The target was a bacterial polymerase nucleotidyl transferase domain-containing protein, with the sequence: MDKAKIETILKELKERLTEIYGEDLIEIVLYGSYARGEASEDSDIDIFVLLKKVKNPFKERQKFAQIVWELSLKNDIVISALPVEYEQFQNKSLPIFCQAREEGVMI

The starting design was a helical minibinder of 81 residues: QSVSKEKKKRLLRRYISRARRLSEDNEEAFEKLEKALDGSDDDDDDDIIAMVIELIEALVEDGNAEAASFLYDVLFHLLNQ

The predicted pose of the binder on its target:
């Protein structure tokens, strides 16, 4: 999938998430193979959805499950979108967070 | 509907496959789900939905939010088609 199409998908995702979260949406971070420029035809779009507060990540994910599925289906691509509390993303030493901070693309 | 049924089924399989790769357990349940999806016509959605719910519950108990998120997307689609 070309870079312009990915950017279009991510712009629509951000607009839809902003409608849900307003000010609670801090940032959307693209990571993984698309962020590194290494994506293939079978690559997923990997995203952290950084929110001010995440009490229960499973319940939080349900709030935007429809949006992710609609974009996935429309564009024939798997989207991995995980809600993460912004302070946790900034402060934890988990390798995936460190990689996203180093290589990630803020949307 | 503007998207073919085969395209939806392929996307469902890709989501299930991602969840399966992220799971350390539940291999038999995933195999049953994939077989049910592959062999299904539209009429078998209730059985597939039940299998997805059981897998989500198992993954949540395991603390595997990433795997469960892919199956929540599958469940949402099945409930809203």

The site on the target included a helical stretch from Phe58 to Lys74, the neighbouring loop and strand from Asp76 to Leu82, and Tyr31, Asp42, Asp44 and Asp46. All the structures and binding effects here came from a prediction model, and none from the laboratory. Each step changed the binder and was compared with the baseline, the best design up to that point. The starting design could not be placed reliably on the target, so its contacts were unknown.

The first step changed tyrosine 72 to leucine, in the binder's fourth helix. Predicted binding stayed about the same. The model still could not position the binder, and the swap was dropped.

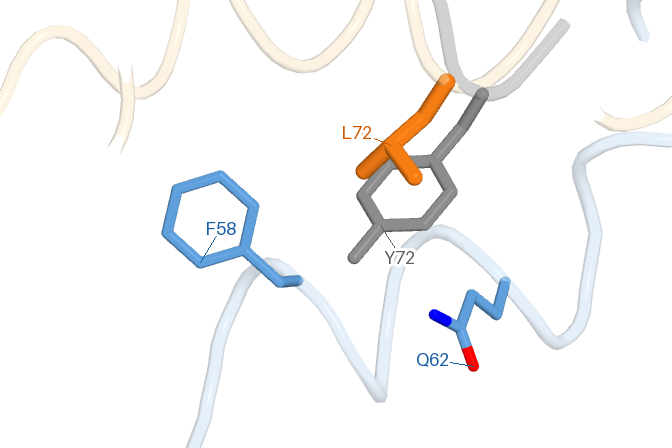
Tyrosine 72 to leucine, with the old side chain in gray, the new one in orange, and target residues Phe58 and Gln62 in blue. Here and below, any dashes link polar atoms that lie close in one sampled model; some don't hold up in repeat predictions, and the text doesn't count them.

Step two combined tyrosine 15 to methionine, in the first helix, with phenylalanine 76 to valine, in the fourth. The pair was predicted to weaken binding and was discarded. The placement remained uncertain, leaving no contacts to explain why.

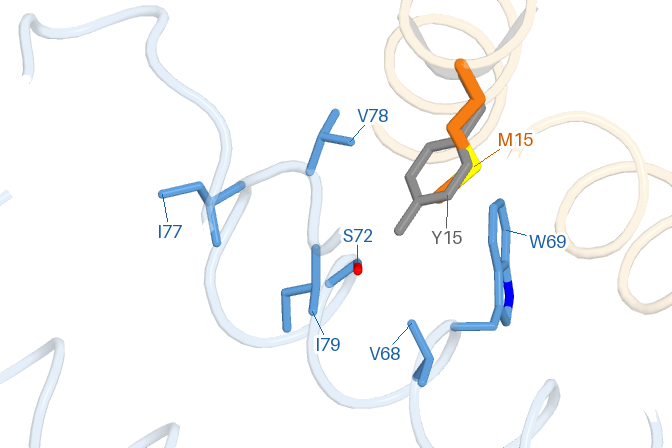
Tyrosine 15 to methionine, with target residues Val68, Trp69, Ser72 and Ile77 to Ile79.

In the same two helices, step three changed arginine 14 to methionine and histidine 77 to valine. Together they weakened predicted binding, again without a dependable structure to interpret. Neither was kept.

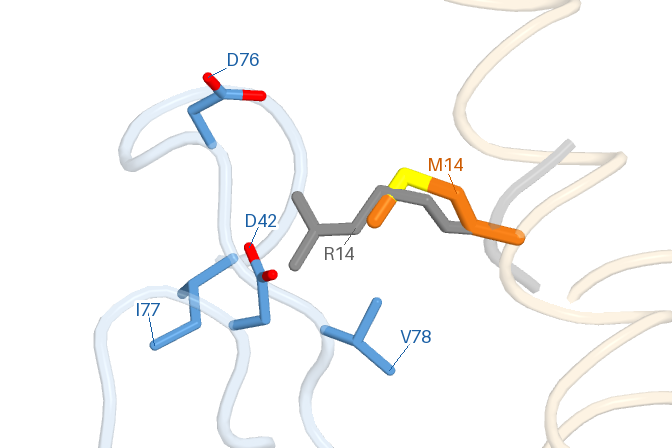
Arginine 14 to methionine, with target residues Asp42, Asp76, Ile77 and Val78.

Step four took alanine 65 to tyrosine, in the fourth helix. This made little difference to predicted binding. The added ring found no consistent partner on the target, and the baseline stood.

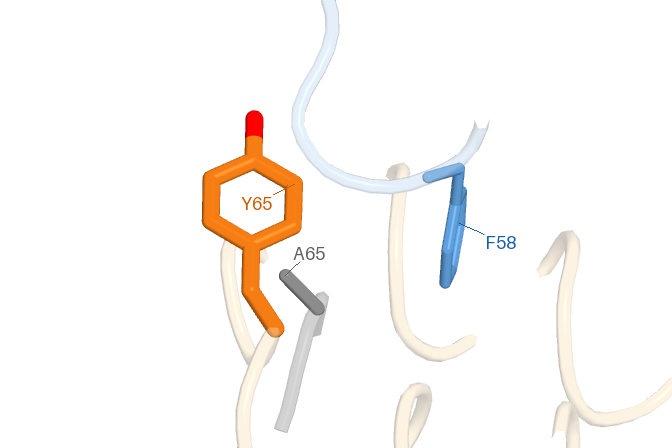
Alanine 65 to tyrosine, with the target's Phe58.

One position along, step five changed glutamate 66 to arginine. The swap was predicted to strengthen binding and became the baseline. The binder now had a defined position, with its Arg66 forming a salt bridge to the target's Asp46. Reversing the charge probably turned repulsion from this acidic patch into attraction.

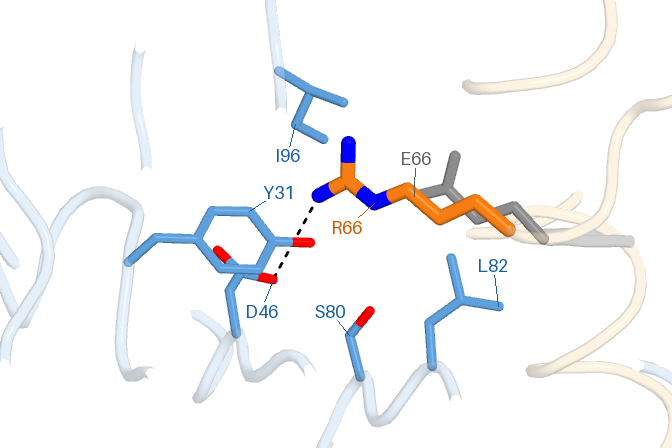
Glutamate 66 to arginine, with target residues Tyr31, Asp46, Ser80, Leu82 and Ile96.

Step six paired aspartate 73 to proline with phenylalanine 76 to threonine, both in the fourth helix. The aspartate had formed a salt bridge with the target's Arg61, and the phenylalanine had rested on its Ala65 and Gln66. Predicted binding strengthened, and both swaps were carried forward. The proline lay against the target's Val68 and Trp69, while the threonine kept the phenylalanine's partners. Elsewhere, binder Asn80 gained a hydrogen bond to target Gln66, and binder Ala65 and Ala68 left target Phe58. Losing a bulky ring may have let the helix settle differently, but neither swap could be credited alone.

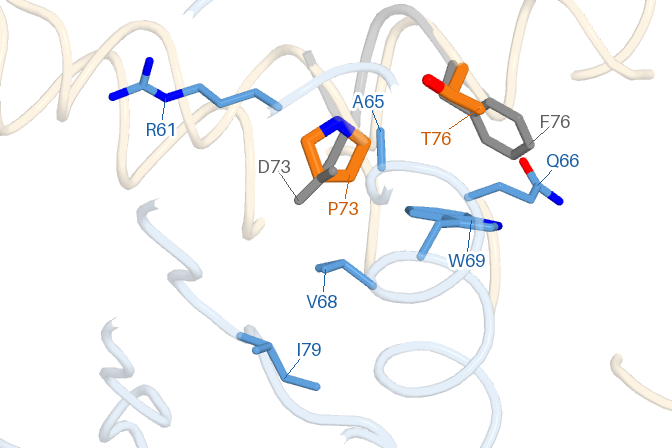
Aspartate 73 to proline and phenylalanine 76 to threonine, with target residues Arg61, Ala65, Gln66, Val68, Trp69 and Ile79.

Step seven changed valine 60 to alanine and histidine 77 to phenylalanine. The valine, in the third helix, had touched the target's Phe58, and the histidine had both packed against and hydrogen-bonded to its Trp69. This combination was predicted to weaken binding and was set aside. Both replacements retained their packing partners. The hydrogen bond disappeared, though the smaller side chain at 60 or the larger ring at 77 could also have been responsible.

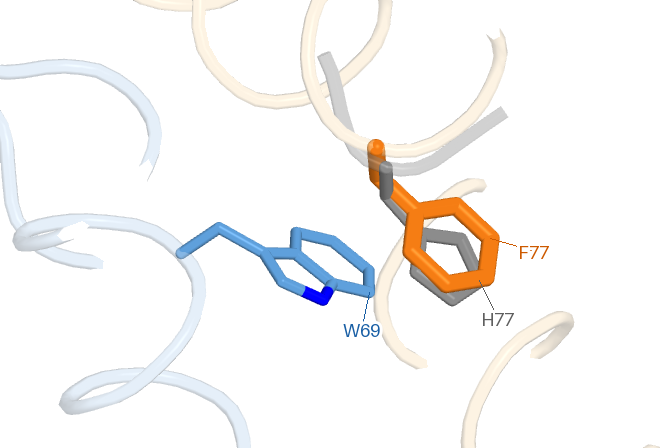
Histidine 77 to phenylalanine, with the target's Trp69.

Step eight tried tyrosine 72 to tryptophan, where the tyrosine had lain across the target's Phe58, Arg61 and Gln62. Predicted binding was essentially unchanged. The tryptophan met the same residues, so its larger ring apparently added nothing useful, and the tyrosine stayed.

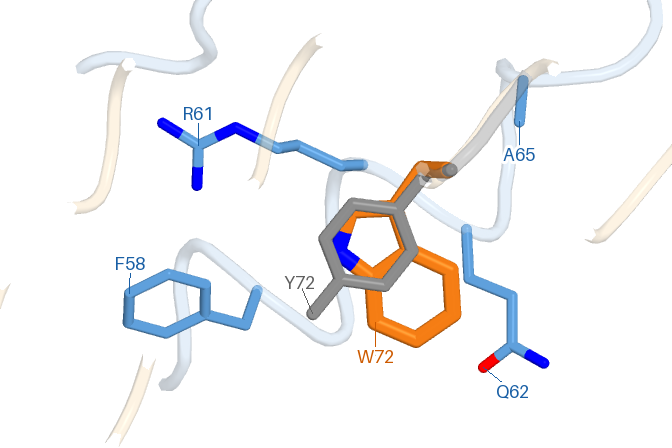
Tyrosine 72 to tryptophan, with target residues Phe58, Arg61, Gln62 and Ala65.

In step nine, tyrosine 15 to methionine was made by itself. The tyrosine had packed against the target's Trp69, Ser72 and Val78, with hydrogen bonds to Ser72 and the backbone of Ile79. The model predicted stronger binding, and the swap joined the baseline. Methionine kept only the contacts with target Trp69 and Val78. A flexible, nonpolar chain probably fitted between these hydrophobic neighbours well enough to outweigh the lost bonds. The same swap had been in the weaker pair at step two, but with a companion swap and a different baseline.

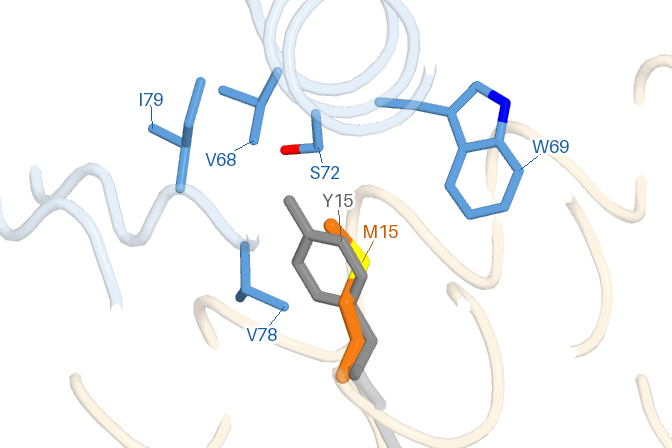
Tyrosine 15 to methionine, with target residues Val68, Trp69, Ser72, Val78 and Ile79.

Step ten changed serine 69 to arginine and phenylalanine 70 to tyrosine, in the fourth helix. The serine had hydrogen-bonded to the target's Ser80 and touched its Leu82, while the phenylalanine had sat on its Val78 and Ser80. Predicted binding weakened sharply, and both swaps were rejected. The binder no longer had a reliable placement. Extra bulk or polarity against the target's strand was a plausible cause, though the two effects could not be separated.

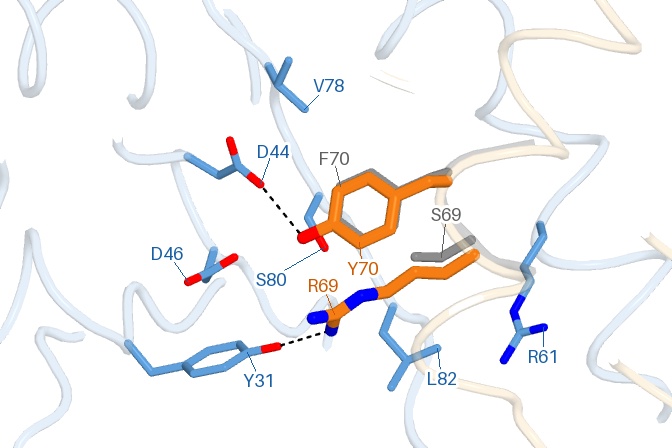
Serine 69 to arginine and phenylalanine 70 to tyrosine, with target residues Tyr31, Asp44, Asp46, Arg61, Val78, Ser80 and Leu82.

Step eleven combined lysine 8 to methionine with tyrosine 72 to valine. The lysine, in the first helix, had touched the target's Trp69 and Leu73, and the tyrosine had covered its Phe58, Arg61 and Gln62. The result was weaker predicted binding, so the baseline held. Methionine reached only target Trp69, valine kept the tyrosine's partners, and binder Ile56 gained contact with target Phe58. Valine covers less surface and favors helices poorly, which may have contributed.

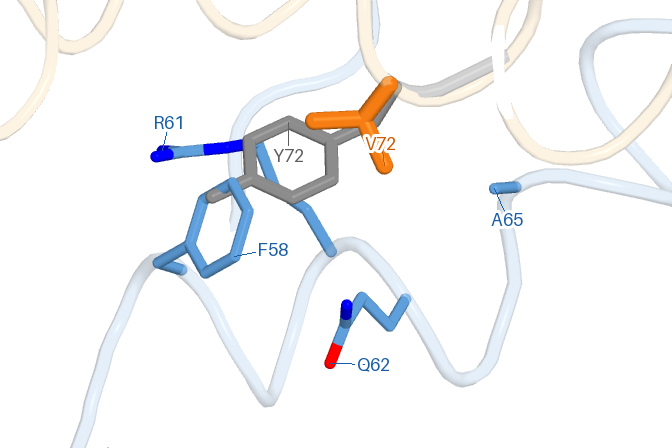
Tyrosine 72 to valine, with target residues Phe58, Arg61, Gln62 and Ala65.

Step twelve changed lysine 7 to arginine and returned proline 73 to aspartate. The lysine had rested on the target's Leu73 and hydrogen-bonded to its backbone, and the proline had touched target Val68 and Trp69. These swaps were predicted to weaken binding and were not retained. Aspartate regained its salt bridge with target Arg61, but arginine moved over to target Asp76. Target Trp69 also lost its contact with binder Lys8 and its hydrogen bond with binder His77. The first helix may have lost a useful anchor.

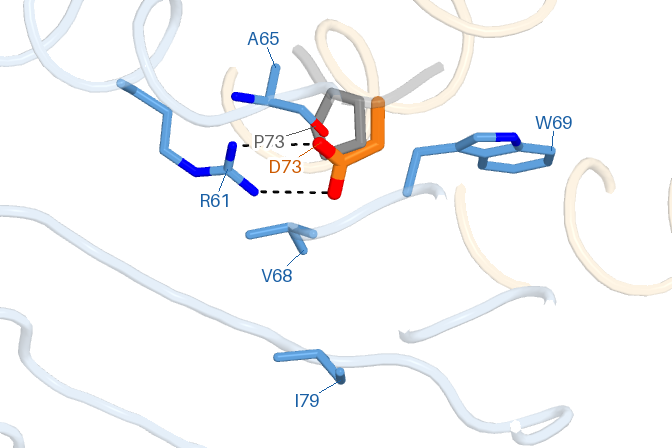
Proline 73 to aspartate, with target residues Arg61, Ala65, Val68, Trp69 and Ile79.

Step thirteen paired proline 73 to aspartate with leucine 11 to methionine. The leucine, in the first helix, had packed against the target's Trp69, Ser72 and Leu73, and the proline against its Val68 and Trp69. This pair was predicted to strengthen binding and became the baseline. Methionine kept the leucine's partners and extended to target Asp76 and Ile77. Aspartate again bridged to target Arg61, and binder Tyr72 gained a hydrogen bond to target Gln62, although binder Lys8 lost target Trp69 and binder Met15 lost target Val78. The contrast with step twelve suggested that methionine's reach mattered, but it was never tested alone.

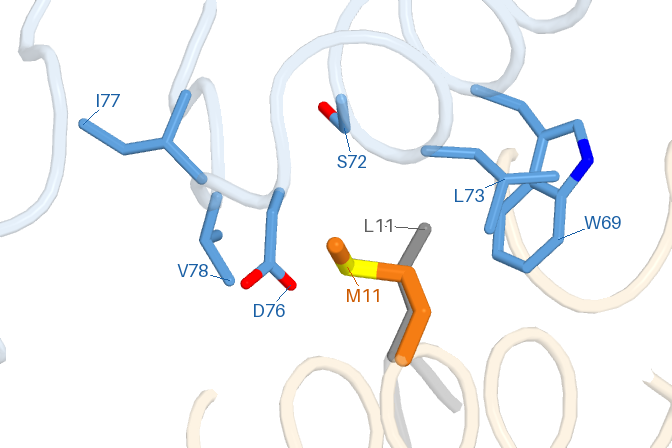
Leucine 11 to methionine, with target residues Trp69, Ser72, Leu73, Asp76, Ile77 and Val78.

Step fourteen took arginine 18 to leucine. From the first helix, the arginine had formed a salt bridge with the target's Asp44 and leaned on its Val78. A large weakening of binding was predicted, and the swap was dropped. The model could no longer settle on a position for the binder, suggesting that this charge pair helped hold it in place.

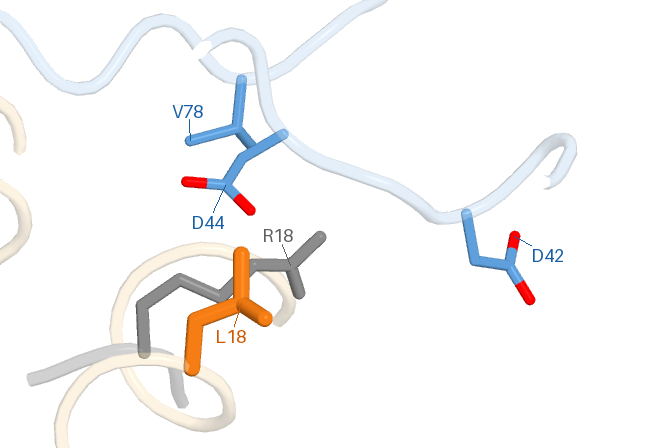
Arginine 18 to leucine, with target residues Asp42, Asp44 and Val78.

Step fifteen changed methionine 15 to arginine, at a position that had been touching the target's Trp69. Predicted binding became much weaker, so methionine stayed. Arginine kept that contact and hydrogen-bonded to target Ser72, but binder Arg18 lost target Val78, and binder Tyr72 lost its bond to target Gln62. Both tyrosine and arginine had now bonded to that serine and fared worse than methionine, which suggested a preference for nonpolar packing here.

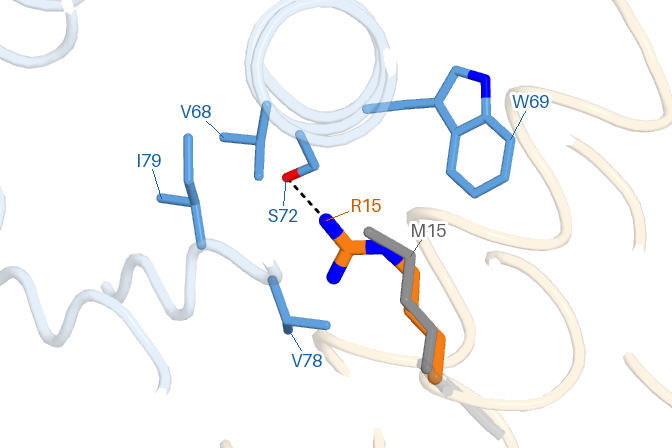
Methionine 15 to arginine, with target residues Val68, Trp69, Ser72, Val78 and Ile79.

Step sixteen combined phenylalanine 70 to leucine with threonine 76 to valine. The phenylalanine had rested on the target's Val78 and Ser80, while the threonine had touched its Ala65 and Trp69 and hydrogen-bonded to its Gln66. The pair was predicted to weaken binding greatly and was rejected. Leucine only grazed the strand, and valine, lacking a hydroxyl, merely packed against target Ala65 and Gln66. Binder Tyr72 also lost its bond to target Gln62. New contacts from binder Arg14 and Met15 apparently could not compensate, and either swap might have done the damage.

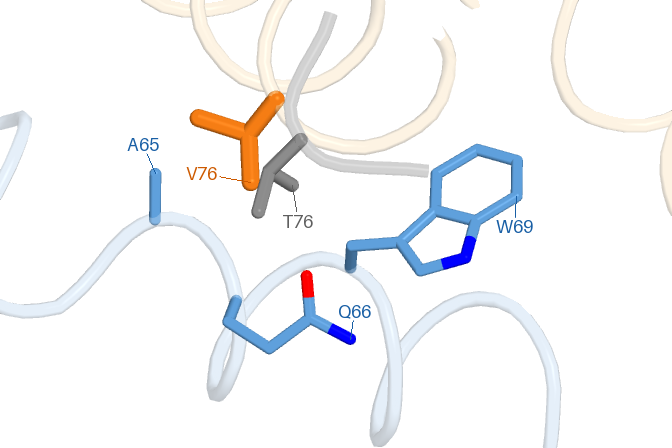
Threonine 76 to valine, with target residues Ala65, Gln66 and Trp69.

Step seventeen changed leucine 12 to phenylalanine, another first-helix position against the target's Trp69. The prediction was for weaker binding, and leucine was retained. The ring still met the tryptophan, as binder Asp73 now did too, and binder Arg14 gained a hydrogen bond to the backbone of target Asp76. These contacts did not explain the decline.

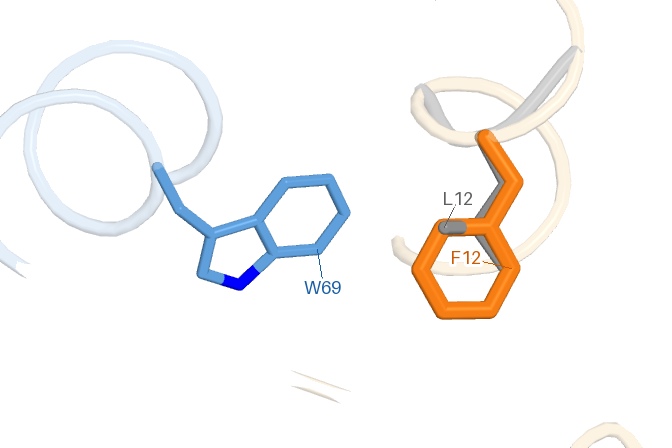
Leucine 12 to phenylalanine, with the target's Trp69.

Step eighteen took histidine 77 to glycine, removing a side chain that had packed against and hydrogen-bonded to the target's Trp69. The swap was predicted to strengthen binding and entered the baseline. Glycine hardly reached the tryptophan. Binder Lys8 moved from target Leu73 onto Trp69, and binder Thr76 lost target Ala65. Relief of crowding was a possible reason, consistent with valine and phenylalanine at 77 having appeared only in weaker pairs. It also cast doubt on the lost hydrogen bond as the explanation for step seven.

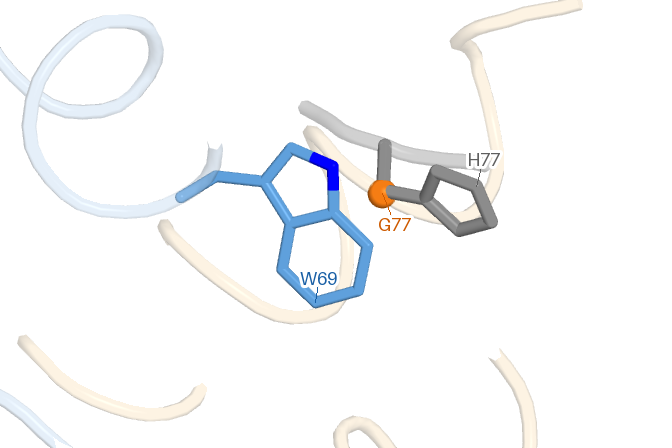
Histidine 77 to glycine, with the target's Trp69.

Step nineteen changed lysine 8 to alanine, where the lysine had been resting on the target's Trp69. Predicted binding barely moved. Alanine made the same contact, suggesting that the long, charged chain contributed little, and the baseline was left unchanged.

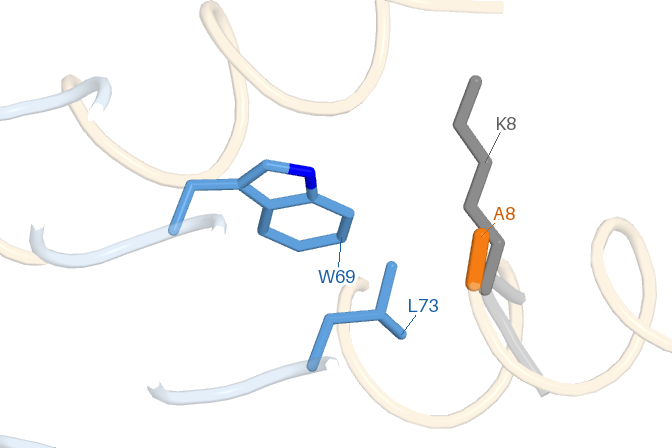
Lysine 8 to alanine, with target residues Trp69 and Leu73.

The best design overall was the one from step eighteen: QSVSKEKKKRMLRRMISRARRLSEDNEEAFEKLEKALDGSDDDDDDDIIAMVIELIEALVEDGNARAASFLYDVLTGLLNQ

It carried Met11, Met15, Arg66, Thr76 and Gly77, with the original aspartate restored at 73. It was predicted to bind far more strongly than the starting design, through a confidently modelled interface.

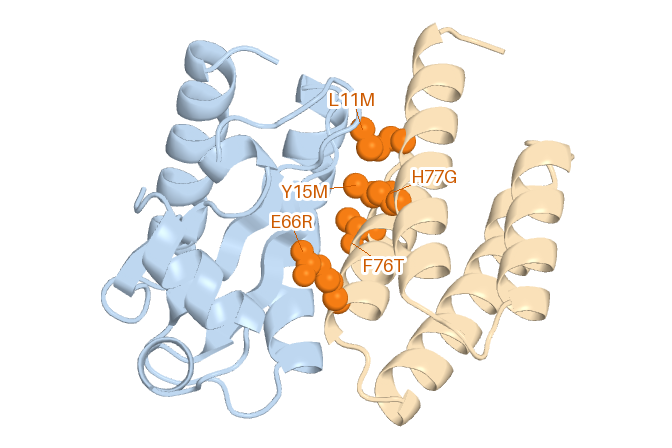
The whole final complex, with the target in pale blue, the binder in pale orange, and side chains that differ from the start as orange spheres.

For this target, the predictions favored nonpolar packing around its Trp69, supplied by binder Met11, Leu12 and Met15, with glycine leaving room at binder position 77. They favored positive charge toward the target's acidic residues. Binder Arg18 paired with target Asp44, and binder Arg14 with target Asp76, though that second pair was never tested alone. Binder Arg66 first bridged to target Asp46, but ended up hydrogen-bonded to target Tyr31 and resting on target Leu82.

Along the rest of the binder's fourth helix, the favored arrangement had a small serine at 69, phenylalanine at 70 over target Val78 and Ser80, and an aromatic ring at 72 over target Phe58, Arg61 and Gln62. Aspartate at 73 faced target Arg61, and threonine at 76 sat by target Gln66 and Trp69. The support for these choices came mostly from paired swaps and was less certain. The clearest things to avoid, on these predictions, were replacing the binder's arginine at 18 with a nonpolar residue, putting a positive charge at 15, and adding a ring at 12. Around the target's tryptophan, a good fit appeared to matter more than extra hydrogen bonds.